Editing a nanobody against a methylmalonyl-CoA mutase domain-containing protein

The surface covered by this nanobody lay on a methylmalonyl-CoA mutase domain-containing protein from Actinomycetes. It took in the end of the target's last helix, the tail of alanines, valines and prolines that followed, and neighbouring loops where small side chains sat beside acidic ones.

The target sequence was: MSSRVLIAKPGLDGHDRGAKIVARTLRDAGFEVVFTGIRQRVDTIVATALQEDVAVVGLSILSGAHLALTTRVVEGLRAAGAEDIAVVVGGTIPPDDVPRMKAAGAAAVFPTGTPLDAIVAQMRALTAVVPASPATP

The starting nanobody, 117 residues long, was: QVQLVESGGGLVQAGDSLRLSCAASGRTFSILPAGWFRQAPGKERERVASISHNGSKTDYADSVKGRFTISRDNAKRTLYLQMNTLKPEDTAVYYCAAVDVDGNYYWGQGTQVTVSS

All structures and outcomes here were computed rather than measured, with each effect judged by comparing predicted interfaces. Every trial edited the template, meaning the best design so far. Edited positions always belong to the binder, whose three binding loops are called CDR1, CDR2 and CDR3.

Trial 1 made the edit G35F in CDR1, where the glycine only grazed target V130. With this edit, the complex was predicted to form far less readily, and no reliable pose emerged. Glycine has no side chain, so there may have been no room for a phenyl ring.

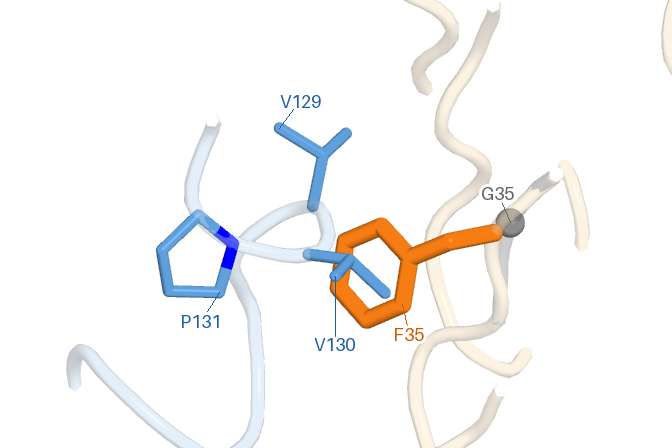
G35F is laid onto the earlier pose, with the old side chain in gray, the new one in orange and target V129, V130 and P131 in blue. Here and below, any dashes link polar atoms that lie close in one sampled model; only those that persist from model to model count as bonds in the text.

Trial 2 introduced S52E in CDR2, replacing a serine that lightly touched target T127, A128 and V129. For this variant, the modelled interface bound far worse, and the binder could not be placed with confidence. Glutamate was probably too long for a position so close to the tail, which also offered no partner for its charge.

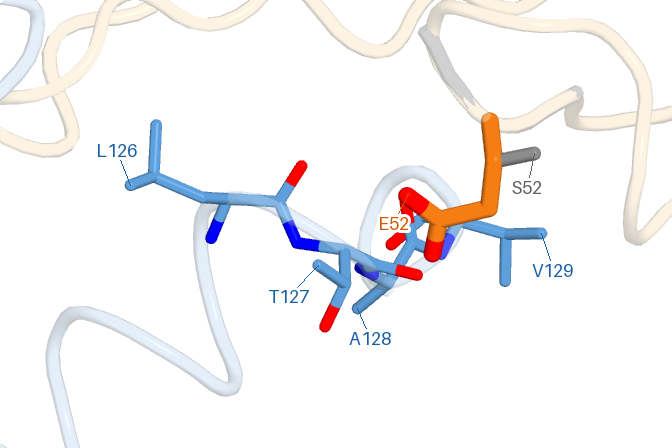
S52E is overlaid on the earlier pose beside target L126, T127, A128 and V129.

Trial 3 combined I31L+S50Y. In CDR1, I31 rested on target A86 and A107, while S50 in CDR2 lay against target V129 and V130. Set against the template, the variant was far inferior in predicted binding and had no dependable pose. Tyrosine may have crowded the two valines, although the differently branched leucine could also have contributed.

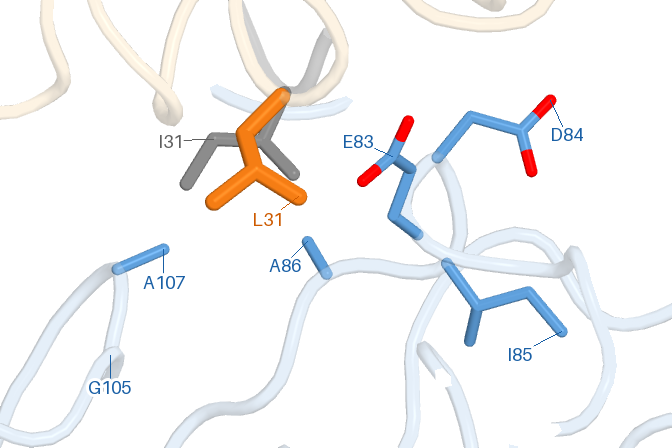
I31L is laid onto the earlier pose near target D84, A86 and A107.

Trial 4 paired P33T+N54I. The CDR1 proline contacted target A128, V129 and V130, and the CDR2 asparagine touched target D84. After these edits, affinity was expected to decrease sharply. The binder's placement became uncertain. Losing proline might have loosened CDR1, or isoleucine might have suited an acidic neighbour poorly, but the trial could not separate the two.

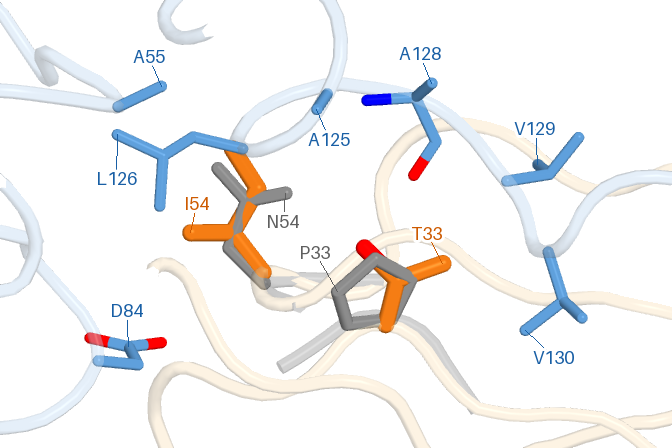
P33T+N54I is overlaid on the earlier pose with target D84, A128, V129 and V130.

Trial 5 changed CDR3 with V101T+Y105H. Binder V101 sat against Q122 and L126 of the target's helix, and binder Y105 touched target V130. Computed affinity fell steeply relative to the template, and no trustworthy pose was found. Both edits put more polar side chains beside hydrophobic target residues, a plausible cost that could not be assigned to either alone.

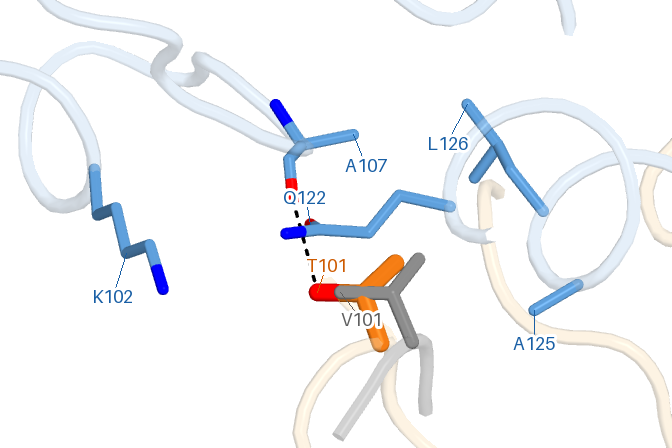
V101T is shown with target K102, A107, Q122, A125 and L126.

Trial 6 made V99P, at a CDR3 valine that also leaned on target V130. When it came to this edit, predicted binding got worse. The binder shifted, bringing the proline onto target A125 and A128. CDR1 gained contacts along the target's helix, while binder S30 lost its hold on target E83. Proline's constrained backbone probably favored a different, less suitable seating.

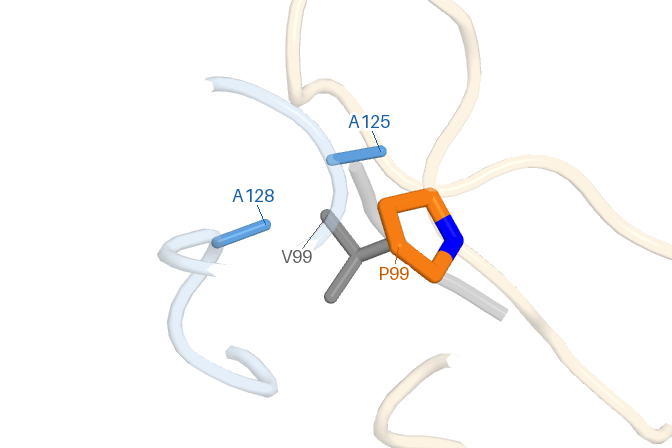
V99P is shown beside target A125 and A128, with the old binder laid onto the new pose.

Trial 7 tested S30N in CDR1, where the serine touched target E83 and hydrogen-bonded to its backbone. With this edit, the complex was predicted to form about as readily as before. Asparagine also touched and hydrogen-bonded to E83, while binder P33 lost contact with target A128. One small polar residue seemed to stand in for another, and the starting design remained the template.

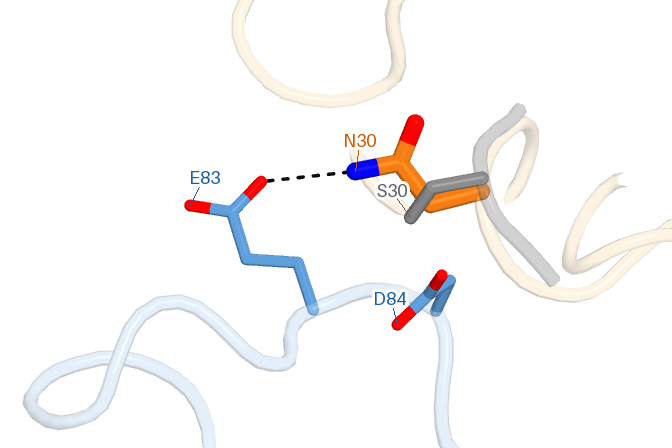
S30N is shown beside target E83 and D84.

Trial 8 joined S52T+H53Q in CDR2. Binder S52 only brushed the tail, but H53 hydrogen-bonded to the backbones of target A55, D84 and L126 and pressed against target A55 and T127. For this variant, the modelled interface bound far worse, with no reliable pose. Glutamine may have failed to bridge those separate segments as the histidine ring had, and threonine's extra methyl may have added crowding.

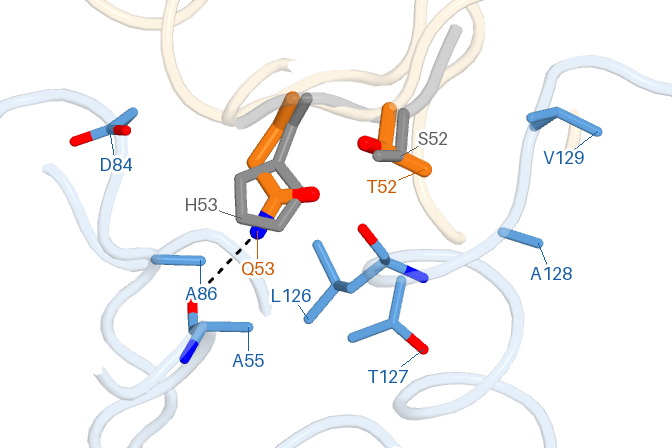
S52T+H53Q is shown among target A55, D84, L126, T127 and V129.

Trial 9 made S50A, removing the hydroxyl from the serine that lay against target V129 and V130. Compared with the template, the variant proved far superior in predicted binding. Alanine kept the contact with V129, though neither it nor binder Y105 now rested on V130. The likely benefit was that a polar group no longer had to sit against hydrophobic valines. S50A was carried forward.

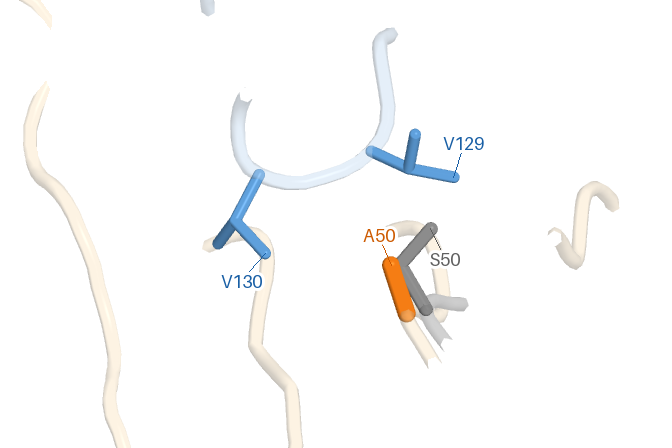
S50A is shown against target V129 and V130.

Trial 10 added A34K in CDR1, where the alanine scarcely reached target V130. With this change, affinity was expected to increase. Lysine scarcely reached V130 either, so its own contacts did not explain the gain. Elsewhere, binder T28 gained a hydrogen bond to the backbone of target K102, and binder P33 and H53 met target L126 and A86, respectively. Binder S30 let go of target E83, as did binder I31 of target A107. The effect may have been an indirect resettling of the loops. The template now held A34K+S50A.

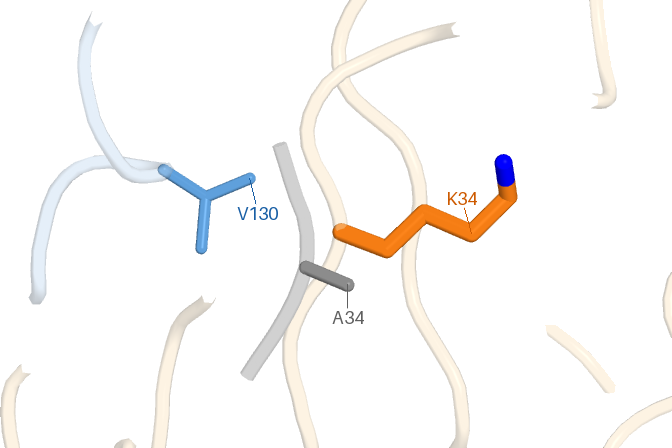
A34K is shown near target V130.

Trial 11 tried K34V+A50L, replacing the lysine that skimmed target V130 and the alanine that rested on target V129. Relative to the template, computed affinity fell greatly, and the pose became uncertain. Leucine may have been too large for position 50, as suspected for tyrosine, but the loss of the lysine could also have mattered.

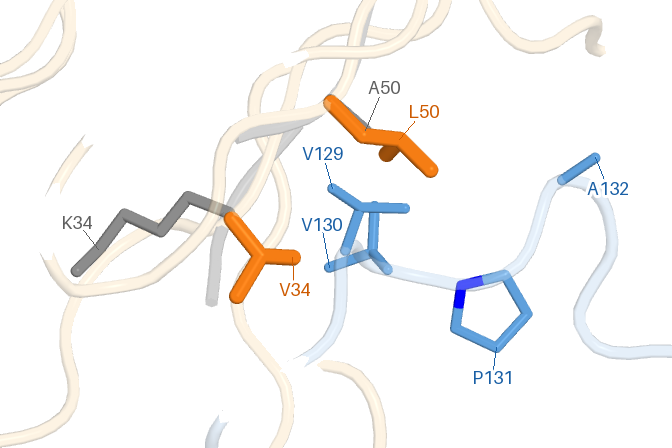
K34V+A50L is laid onto the earlier pose beside target V129, V130, P131 and A132.

Trial 12 introduced I51Y in CDR2, where the isoleucine had only marginal contact with target V129. Here, predicted binding got much worse. Tyrosine merely grazed target A128, V129 and V130. CDR1 recovered some earlier contacts, but binder T28 lost its bond to target K102 and binder H53 left target A86. Position 51 usually points into a nanobody's own core, so the ring may have displaced the loops from within.

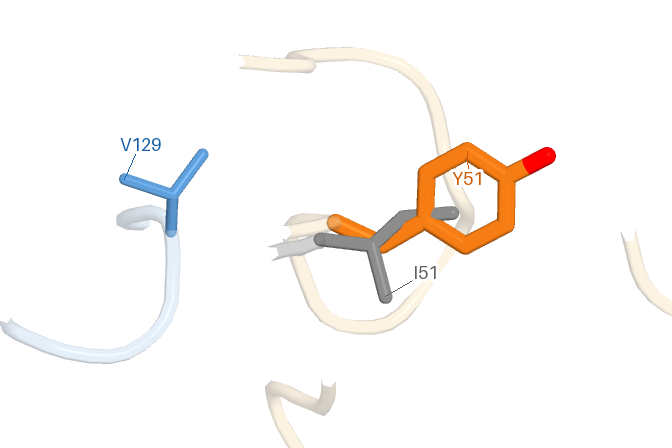
I51Y is shown near target V129.

Trial 13 combined H53Y+V101I. In the template, H53 hydrogen-bonded to the backbones of target A55 and L126 and nestled among target A55, A86 and T127. Binder V101 contacted target A108, Q122 and L126. With both edits, the complex was predicted to form far less readily, and no convincing pose remained. Both side chains grew, and either could have overfilled a close-fitting site. Tyrosine also lacked histidine's hydrogen-bonding ring nitrogens.

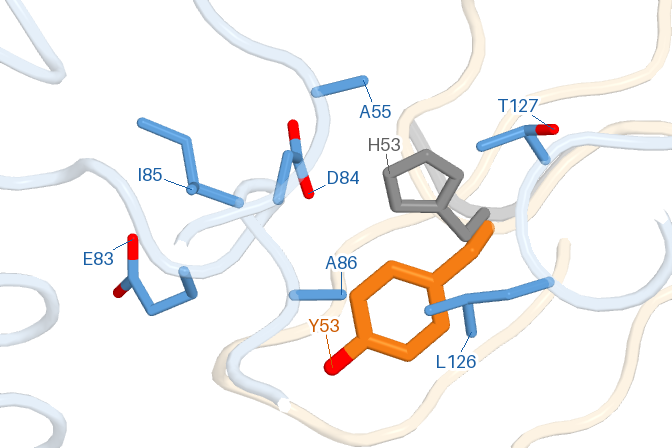
H53Y is shown among target A55, D84, A86, L126 and T127.

Trial 14 changed CDR1 with R27L+T28H. Binder R27 formed a salt bridge with target E75 and touched target G105. Binder T28 hydrogen-bonded to the backbones of target K102 and A106 and lay against target A106 and A107. For this variant, the modelled interface bound better. Leucine settled on target R78 and G105, while histidine kept the bond to A106 and rested on K102 and A107. Binder I31 regained target A107, and framework A75 of the binder reached target E83. Improved packing may have outweighed the lost salt bridge. Removing a positive charge may also have helped, since binder R27 had been close to target R78 in the starting design. Neither edit was tested alone, and both entered the template.

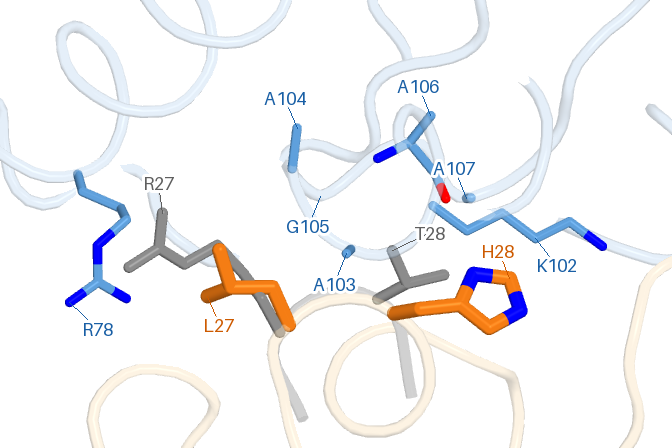
R27L+T28H is shown with target R78, K102, G105, A106 and A107.

Trial 15 made S52R, at the serine that still lightly touched target T127, A128 and V129. Set against the template, the variant was far inferior in predicted binding. Arginine lay on T127 and hydrogen-bonded to its backbone, but CDR1 rearranged. Binder S30 gained contacts with target E83 and D84, binder L27 lost target R78 and G105, and binder H28 traded target K102 for G105. Making room for a long side chain apparently cost more than its new bond returned.

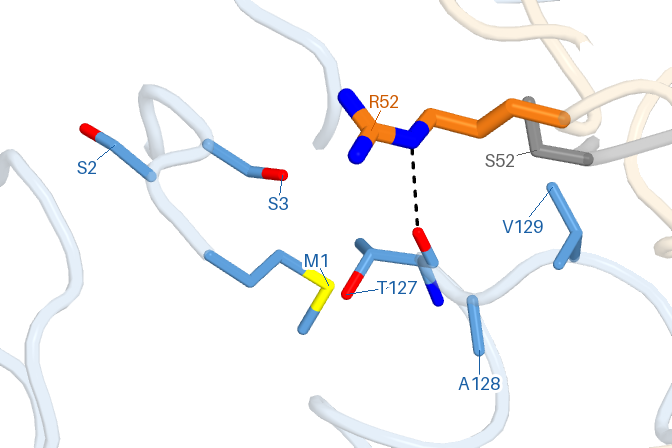
S52R is shown with target S3, T127, A128 and V129.

Trial 16 tested I51M, replacing the isoleucine that just reached target V129. When it came to this edit, predicted binding got worse. Methionine only brushed target A128, V129 and V130. Binder L27 lost target R78, and binder H28 left target A107 and moved its backbone bond from target A106 to K102, while binder S30 met target E83 and D84. As with tyrosine, the harm seemed to travel indirectly through the loops.

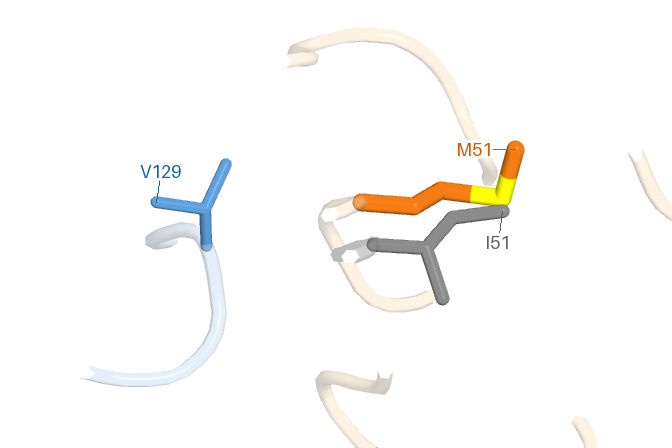
I51M is shown near target V129.

The best design overall was the template from trial 14, carrying R27L+T28H+A34K+S50A. It was predicted to bind far better than the start, and its interface was modelled with confidence.

Its sequence was: QVQLVESGGGLVQAGDSLRLSCAASGLHFSILPKGWFRQAPGKERERVAAISHNGSKTDYADSVKGRFTISRDNAKRTLYLQMNTLKPEDTAVYYCAAVDVDGNYYWGQGTQVTVSS

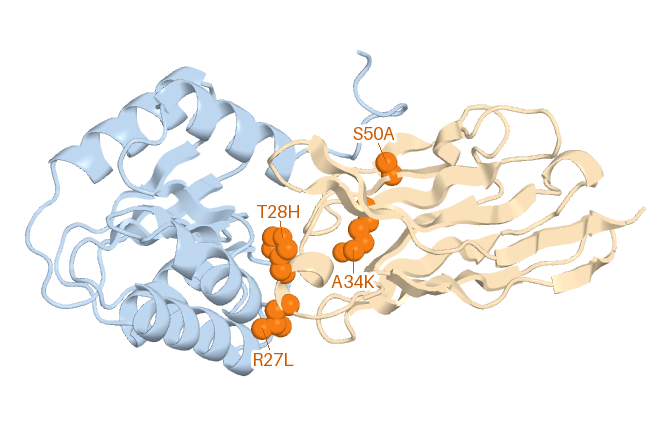
The whole final complex is shown with the target in pale blue, the binder in pale orange and the side chains of R27L+T28H+A34K+S50A as orange spheres.

Taken together, the predictions favored a close, largely nonpolar fit along the target's tail and last helix. Binder A50 met target V129, binder F37 and V99 covered target V130, and binder P33 and V101 rested on target L126. Alanine at position 50 gave the largest gain from a single edit. Polar binder residues often gripped the target's backbone: H53 bonded to target A55 and L126, K57 to target T127, R47 to target V130 and Y105 to target P131. Binder F37, R47 and K57 were never edited, so their roles were inferred from contacts alone.

In CDR1, the predictions favored the pair of hydrophobic L27 and ring-bearing H28 against the target patch around R78, K102 and A107, with binder I31 alongside. Lysine was preferred at position 34 despite making little contact, and position 30 accepted serine or asparagine.

What the predictions mainly disfavored was added bulk beside the tail. They supported keeping binder G35 and S52 small, retaining isoleucine at 51 and avoiding proline at 99. Large residues at 50 and replacements of binder I31, P33, H53, N54, V101 or Y105 also fared badly, but only in paired edits, so those warnings are less certain.